One tryptophan stood out on this target: a broad aromatic side chain on a helix, sitting among acidic and greasy neighbors. The target was a plasmid stabilization system protein from Planctomycetia, and the binder was an antibody Fv. Every structure here was modelled, and so was every binding effect: each is a computer's prediction, with no experiment behind it.

Target sequence: MGLQLRILPRAEHDAQAINDYLYQRTAEGAQRWWLAFEAAVALAAELPQACGLAPEGEATPFEVRQFLFKTRRGRTYRGLFVTVGDELRVLRVRGPGQPPLSEDELA

Starting binder, heavy then light chain: VH: QVQLKESGPGLVQPSQTLSLTCTVSGFSPTILSVNWVRQATGRGLEWMGGVFYDGDESYNSALKSRLTITRDTSKSQVFLKMHSLQSEDTATYYCARPLSLLRGGRWILLAWGQGTTVTVSS VL: DIQMTQSPASLSASLGETVTIECRASEDIDGRLAWYQQKPGKSPQLLIYNAKVLNTGVPSRFSGSGSGTQYSLKINSLQSEDVASYFCQHSYSTPSTFGGGTKLELK

Backbone model:
Amino acid sequence: MGLQLRILPRAEHDAQAINDYLYQRTAEGAQRWWLAFEAAVALAAELPQACGLAPEGEATPFEVRQFLFKTRRGRTYRGLFVTVGDELRVLRVRGPGQPPLSEDELA
Amino acid sequence: QVQLKESGPGLVQPSQTLSLTCTVSGFSPTILSVNWVRQATGRGLEWMGGVFYDGDESYNSALKSRLTITRDTSKSQVFLKMHSLQSEDTATYYCARPLSLLRGGRWILLAWGQGTTVTVSS
Amino acid sequence: DIQMTQSPASLSASLGETVTIECRASEDIDGRLAWYQQKPGKSPQLLIYNAKVLNTGVPSRFSGSGSGTQYSLKINSLQSEDVASYFCQHSYSTPSTFGGGTKLELK
Repeated sequence: MGLQLRILPRAEHDAQAINDYLYQRTAEGAQRWWLAFEAAVALAAELPQACGLAPEGEATPFEVRQFLFKTRRGRTYRGLFVTVGDELRVLRVRGPGQPPLSEDELA
Repeated sequence: QVQLKESGPGLVQPSQTLSLTCTVSGFSPTILSVNWVRQATGRGLEWMGGVFYDGDESYNSALKSRLTITRDTSKSQVFLKMHSLQSEDTATYYCARPLSLLRGGRWILLAWGQGTTVTVSS
Repeated sequence: DIQMTQSPASLSASLGETVTIECRASEDIDGRLAWYQQKPGKSPQLLIYNAKVLNTGVPSRFSGSGSGTQYSLKINSLQSEDVASYFCQHSYSTPSTFGGGTKLELK
């Protein structure tokens, strides 16, 4: 099948913070965001090599990839991940326009 | 579009083992995650346990000694086995998909199967 | 374990009335409360999560409120399709537990 997905604690916190922010705008938008995130991370676990390299990886000794997903109206979010053995590990989730993370900000 | 369907025997005898299958469609098997809930006729809902996207399992402590929940992601199936059935285990058994993969939503039950009624009777 | 106490156990109301169902947790659940509707002969369906977030497709005449240990479900302008049993559930910790339910009938 695909790789075994693991969403690490920092990524979980990032996702929850983004969703809480969107909820303040609309409940429907926050729910759509969860569905988009789940679809994107599942696809990344099935086809990790189809995901592009993340710019954050230039500062690390290992390959960091990203999956992109949108909510309605073109706002793009990024999930940062690595593959380790048979696992896809989501390190962080980034909101629209957020700058690349430093090595220390990657779990 | 996520659909869940429970299947298994409708009638079992006391002391036997219950085996139920939840078949999930419209959802990536990579993140297959299911909770089991039961409801005795005219009574409330009881969370039994679940298996989550990463393979972690969690159980209601009242049932843990006789309950096992497992999944087969290649078949998009989740299984419930419960030993030492008694008449108070007569209930409708539901499998349900959580709202999200994350801890904040894994106990919130977004999509439910139709349920399967199990009667424990001699 | 956190115990959820629902009141009333049963309720009769007329079309167009506003009804309120109460749910009390034995300890603080930090707004981690869901409401479910179960029509006769059907599976439960999610109405509200995180105390006040409406699930997609739920009519706006349903609303949730509360914090700490005390929560309420409100149905404005009762419709005939609202005849059902209603259950609260905390999603705060393991085991997740449900209230005893409230059966709503038309007068």

The prefixes H: and L: mark the binder's heavy and light chains, numbered straight along each sequence. Target residues carry no prefix. The tryptophan was W34. Around it on the helices lay the acids E12, E38 and E46, with Y23 and Q31 toward the light chain, while L5 and I7 offered a greasy strand. In the starting model, the third heavy loop covered W34, E12 and E38, the first two heavy loops reached E46 and the strand, and the second light loop met Y23, A27 and Q31.

The first variant carried S to H at position 100 of H:, in the third heavy loop, where the serine lay against W34. The mutation was favored by the calculation, and it became the parent. H:H100 still lay against W34, now with an aromatic ring, which probably suits tryptophan better than a small hydroxyl does. Elsewhere, H:T30 gained contact with A42, while two light-chain contacts, to A27 and Q31, were lost.

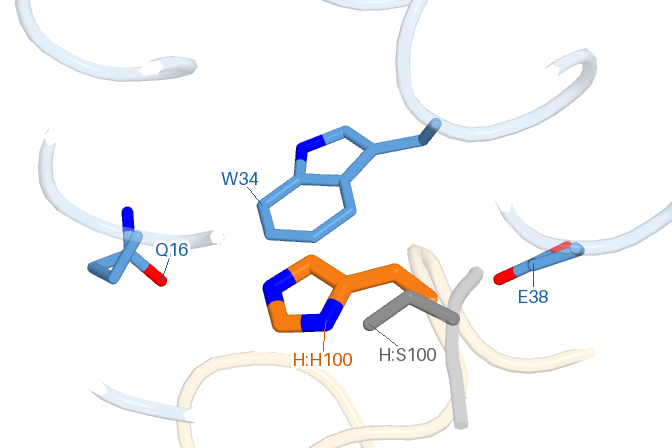
S to H at position 100 of H:, with the old side chain in gray, the new one in orange, and target residues Q16, W34 and E38 in blue. These views use one predicted model apiece and draw its polar contacts as dashes; only those that persist from model to model count as bonds in the text.

Next came two mutations together: T to L at position 30 and L to Y at position 101, both on H:. H:T30, in the first loop, touched A42 and hydrogen-bonded to E46. H:L101, in the third, lay against E38 and held it through a backbone hydrogen bond. This variant was strongly disfavored by the calculation, so the parent stayed. The model found no dependable placement for either new residue. Leucine cannot hydrogen-bond to E46 through its side chain, which may have hurt, but the pair doesn't say which mutation mattered more.

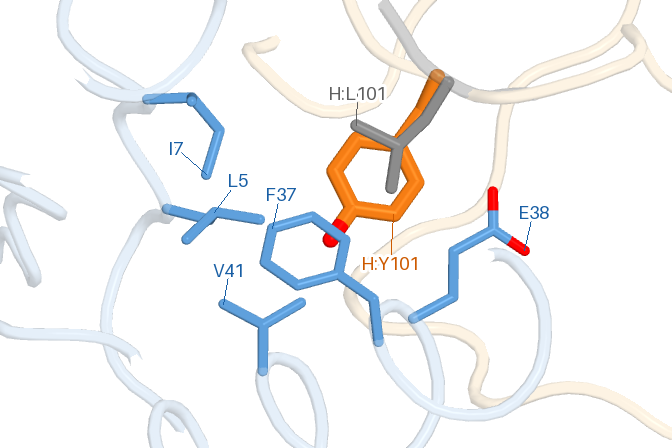
L to Y at position 101 of H:, shown with target residues L5, I7, F37, E38 and V41.

Then position 30 of H: was changed alone, T to R, starting from the same threonine contacts with A42 and E46. The calculation neither favored nor disfavored it, and the parent stood. H:R30 reached further, touching G2, A42 and A45, hydrogen-bonding to the backbone of L3 and forming a salt bridge with E46. Positive charge beside an acid is sensible chemistry, yet the contacts don't explain why so much extra reach left the prediction level.

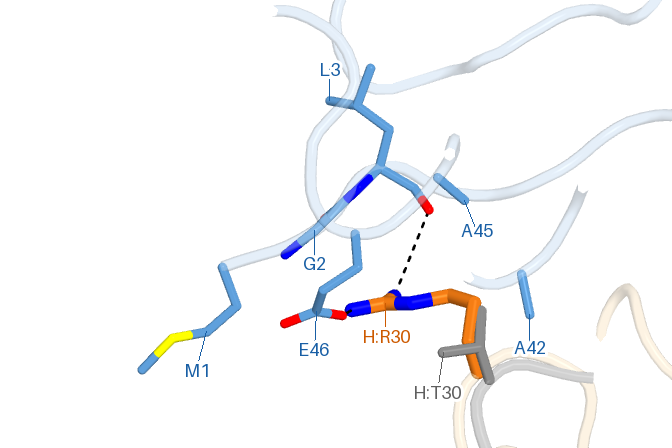
T to R at position 30 of H:, shown with target residues M1, G2, L3, A42, A45 and E46.

On the light chain, the next variant took V to T at position 53, in the second loop, where the valine lay against Y23. Here, too, the result was a tie, with the mutation neither favored nor disfavored by the calculation, and it was not carried forward. L:T53 kept the contact and added a hydrogen bond to Y23. The two side chains are close in size, which probably explains how easily one replaced the other.

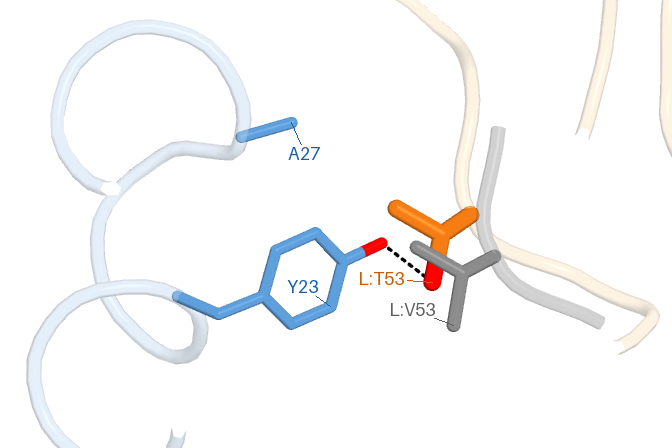
V to T at position 53 of L:, shown with target residues Y23 and A27.

Back at position 100 of H:, the mutation was H to M, replacing the ring that lay against W34. It was disfavored by the calculation, and the parent kept its histidine. H:M100 still touched W34, so contact alone was not the difference. Methionine is greasy and flexible but has no aromatic ring, and that may be what was missed. H:T30 also lost its contact with A42, though L:V53 gained one with A27.

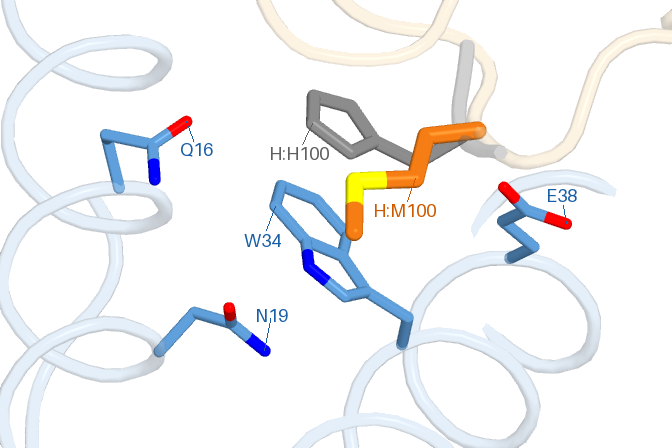
H to M at position 100 of H:, shown with target residues Q16, N19, W34 and E38.

The following variant paired Y to D at position 53 with R to K at position 97, both on H:. H:Y53, in the second loop, covered L5 and I7, and its side chain hydrogen-bonded to the backbone of I7. H:R97, in the third, made a salt bridge with E38. Together they were disfavored by the calculation, leaving the parent in place. H:K97 kept the salt bridge, but H:D53 retained only a faint contact with L5. A short, charged side chain probably covers a greasy strand poorly. New contacts to E38, Y23 and A27 did not make up for it.

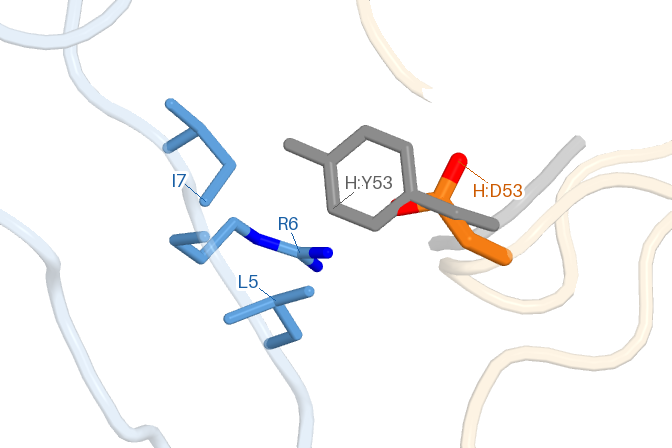
Y to D at position 53 of H:, shown with target residues L5, R6 and I7.

Three mutations then arrived at once: T to R at position 30 and W to Y at position 107 on H:, with R to K at position 32 on L:. H:T30 had its familiar contacts with A42 and E46; the other two residues had no lasting contact with the target. The combination was favored by the calculation and became the new parent, carrying all three. H:R30 again made its salt bridge with E46 and touched G2, A42 and A45. Since that mutation alone had been level, it can't take the credit, and the contacts don't show what the other two contributed.

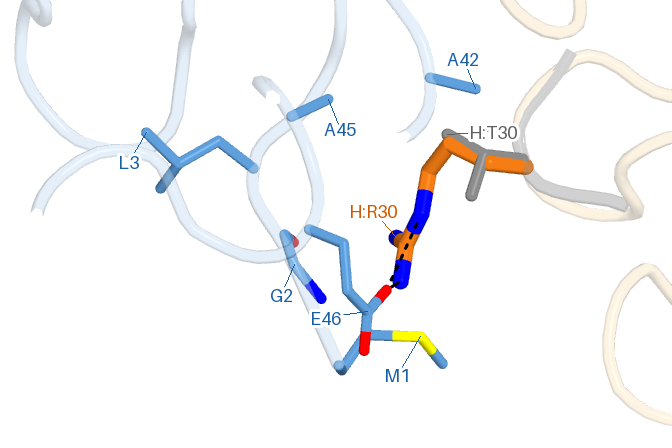
T to R at position 30 of H:, shown with target residues M1, G2, L3, A42, A45 and E46.

Another triple followed: R to S at position 97 and L to I at position 110 on H:, plus V to S at position 53 on L:. H:R97 held E38 by a salt bridge, H:L110 was only loosely near Q31, and L:V53 lay against Y23. The calculation strongly disfavored this variant, and the parent stayed. No reliable placement emerged for any of the three. Serine has no charge to offer E38, a plausible part of the trouble, but the mutations were not separated.

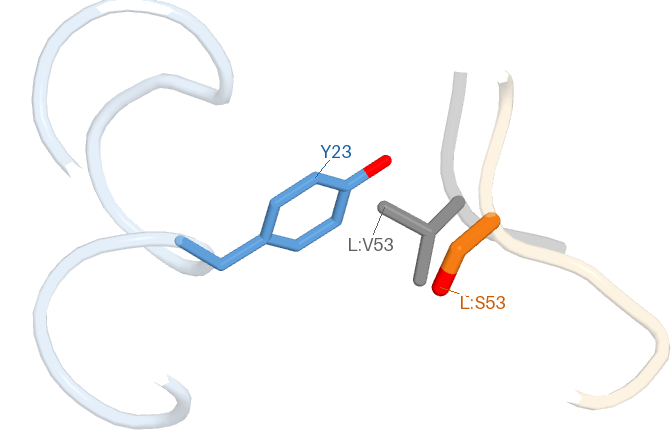
V to S at position 53 of L:, shown with target residue Y23.

Position 53 of H: came up again, this time alone, as Y to E. The tyrosine still covered L5 and I7 and hydrogen-bonded to the backbone of I7. Strongly disfavored by the calculation, the mutation was dropped. H:E53 had no lasting contact with the target, and H:R30 lost its hold on G2, A45 and E46. As with aspartate, a negative charge seems a poor replacement for a broad aromatic side chain over greasy residues, and here no second mutation clouded the picture.

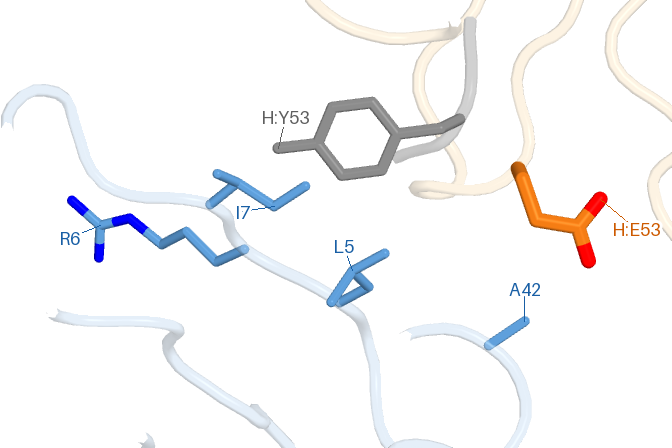
Y to E at position 53 of H:, shown with target residues L5, R6, I7 and A42.

The next pair, both on H:, was S to T at position 28 and L to R at position 102. H:S28, in the first loop, only grazed A42. H:L102, in the third, lay against I7, E12 and W34. By the calculation this variant was strongly disfavored, and the parent held. Neither new residue settled into a trustworthy position. Putting a longer, charged side chain where leucine met I7 and W34 is the likelier problem, though the pair leaves that unproven.

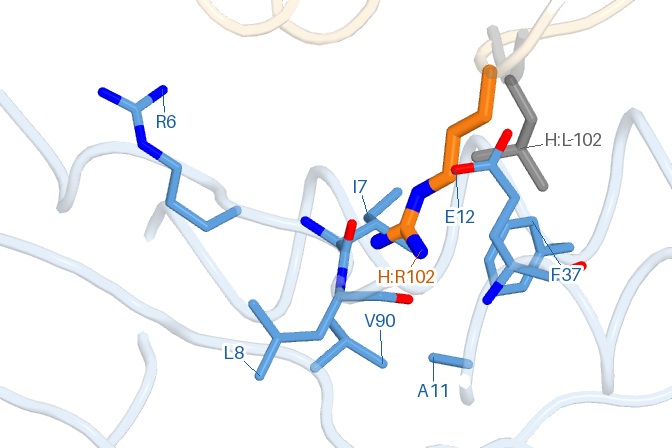
L to R at position 102 of H:, with the variant laid onto the earlier design's pose and target residues R6, I7, L8, A11, E12, F37 and V90 shown.

One framework residue was tried, with Y to M at position 49 of L:. The tyrosine sat near Q31 without much contact. The calculation called it even, neither favored nor disfavored, and the parent was unchanged. L:M49 lay against Y23 instead, and H:L99 gained contact with Q31, while H:R30 lost A42. A residue that touched so little probably had little to lose.

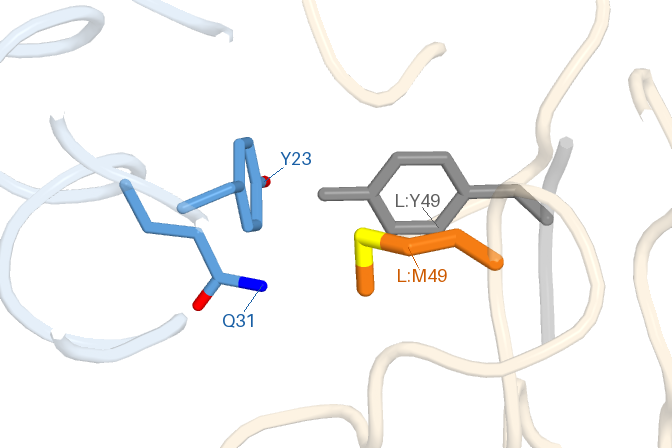
Y to M at position 49 of L:, shown with target residues Y23 and Q31.

Then came L to S at position 99 and H to N at position 100 on H:, with K to R at position 52 on L:. H:L99 sat loosely by Q31 and E38, H:H100 lay against W34, and L:K52 was just within reach of Y23. This variant was strongly disfavored by the calculation, so nothing carried over. H:N100 still touched W34, but without a ring, and H:S99 was smaller and more polar than leucine. Either could have contributed. The backbone hydrogen bond from H:R103 to E12 also disappeared.

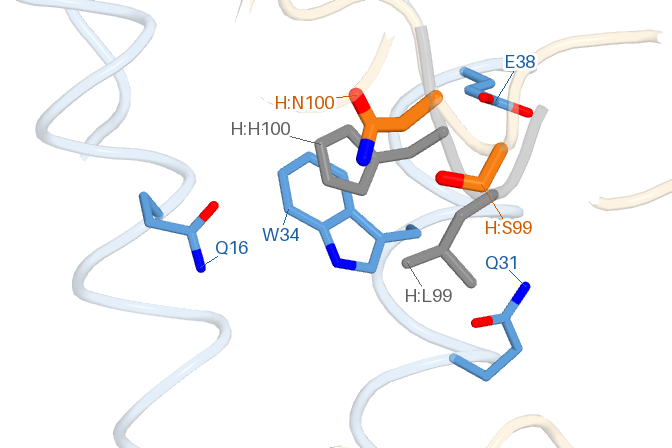
L to S at position 99 and H to N at position 100 of H:, shown with target residues Q16, Q31, W34 and E38.

Another triple combined I to K at position 31 and L to Y at position 102 on H: with V to Y at position 53 on L:. H:I31 lay against E38 and A42, H:L102 against I7, E12 and W34, and L:V53 against Y23. Once more the calculation strongly disfavored the change, and the parent remained. None of the new residues found a dependable place. All three were bulkier than what they replaced, so crowding is a fair guess, but not one that can be pinned to a single position.

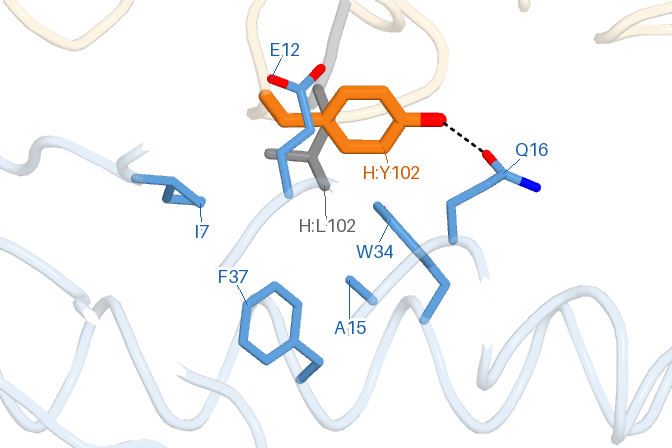
L to Y at position 102 of H:, shown with target residues I7, E12, A15, Q16, W34 and F37.

L to S at position 99 of H: returned, now with T to H at position 56 of L:. H:L99 was loosely placed near Q31 and E38, and L:T56, in the second light loop, lay against E28. The pair was strongly disfavored by the calculation and set aside. The whole binder shifted: H:R30 lost its salt bridge with E46, and H:D54 lost its backbone hydrogen bond to Q4. L:H56 was left only near Q31. Its larger ring may have fitted badly, but H:S99 was present too.

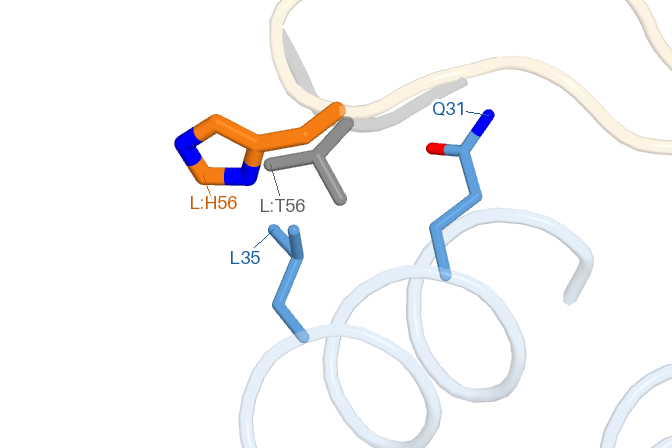
T to H at position 56 of L:, with the old binder laid onto the new pose and target residues Q31 and L35 shown.

The last variant joined V to T at position 53 and L to Y at position 54, both in the second light loop. L:V53 lay against Y23, while L:L54 only skimmed Y23 and A27. The pair was favored by the calculation and became the parent. L:T53 stayed on Y23, L:Y54 made a backbone hydrogen bond to it, and L:T56 gained A27. The threonine had been level alone in an earlier parent, so the tyrosine, or the pairing, may matter more. The contacts don't settle it: L:L54 had made that same backbone bond in disfavored variants.

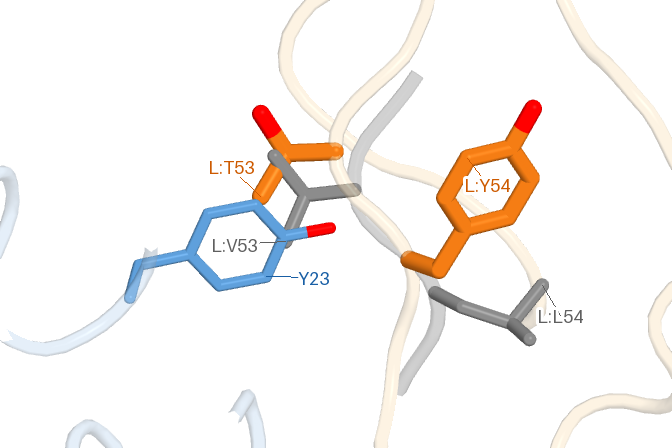
V to T at position 53 and L to Y at position 54 of L:, shown with target residue Y23.

That last parent was the overall best, strongly favored over the starting design by the calculation.

Final binder, heavy then light chain: VH: QVQLKESGPGLVQPSQTLSLTCTVSGFSPRILSVNWVRQATGRGLEWMGGVFYDGDESYNSALKSRLTITRDTSKSQVFLKMHSLQSEDTATYYCARPLHLLRGGRYILLAWGQGTTVTVSS VL: DIQMTQSPASLSASLGETVTIECRASEDIDGKLAWYQQKPGKSPQLLIYNAKTYNTGVPSRFSGSGSGTQYSLKINSLQSEDVASYFCQHSYSTPSTFGGGTKLELK

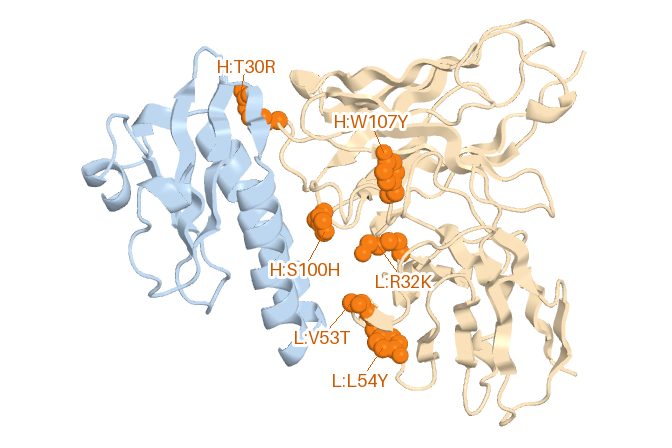
The whole final complex, with the target in pale blue, the binder in pale orange, and side chains that differ from the start as orange spheres.

So what did the predictions favor? At H:100, facing W34, they preferred histidine to serine or methionine. At H:53, over L5 and I7, they favored tyrosine and spoke against acids, most clearly glutamate. At H:30, near E46, threonine and arginine were level when compared directly, while leucine appeared only in a failing pair. At H:97, a positive charge suited E38; lysine kept the salt bridge, and serine was part of a failing triple.

H:L102 looked worth keeping between I7, E12 and W34, since arginine and tyrosine both failed there, though always in company. H:L99 and H:L101 deserve similar, cautious respect. On the light chain, L:53 accepted valine or threonine beside Y23, and threonine with tyrosine at L:54 was the favored pair. L:T56 was best left alone on present evidence. In short, this target seemed to want an aromatic ring for its tryptophan, a tyrosine over its strand, and positive charge for its acids.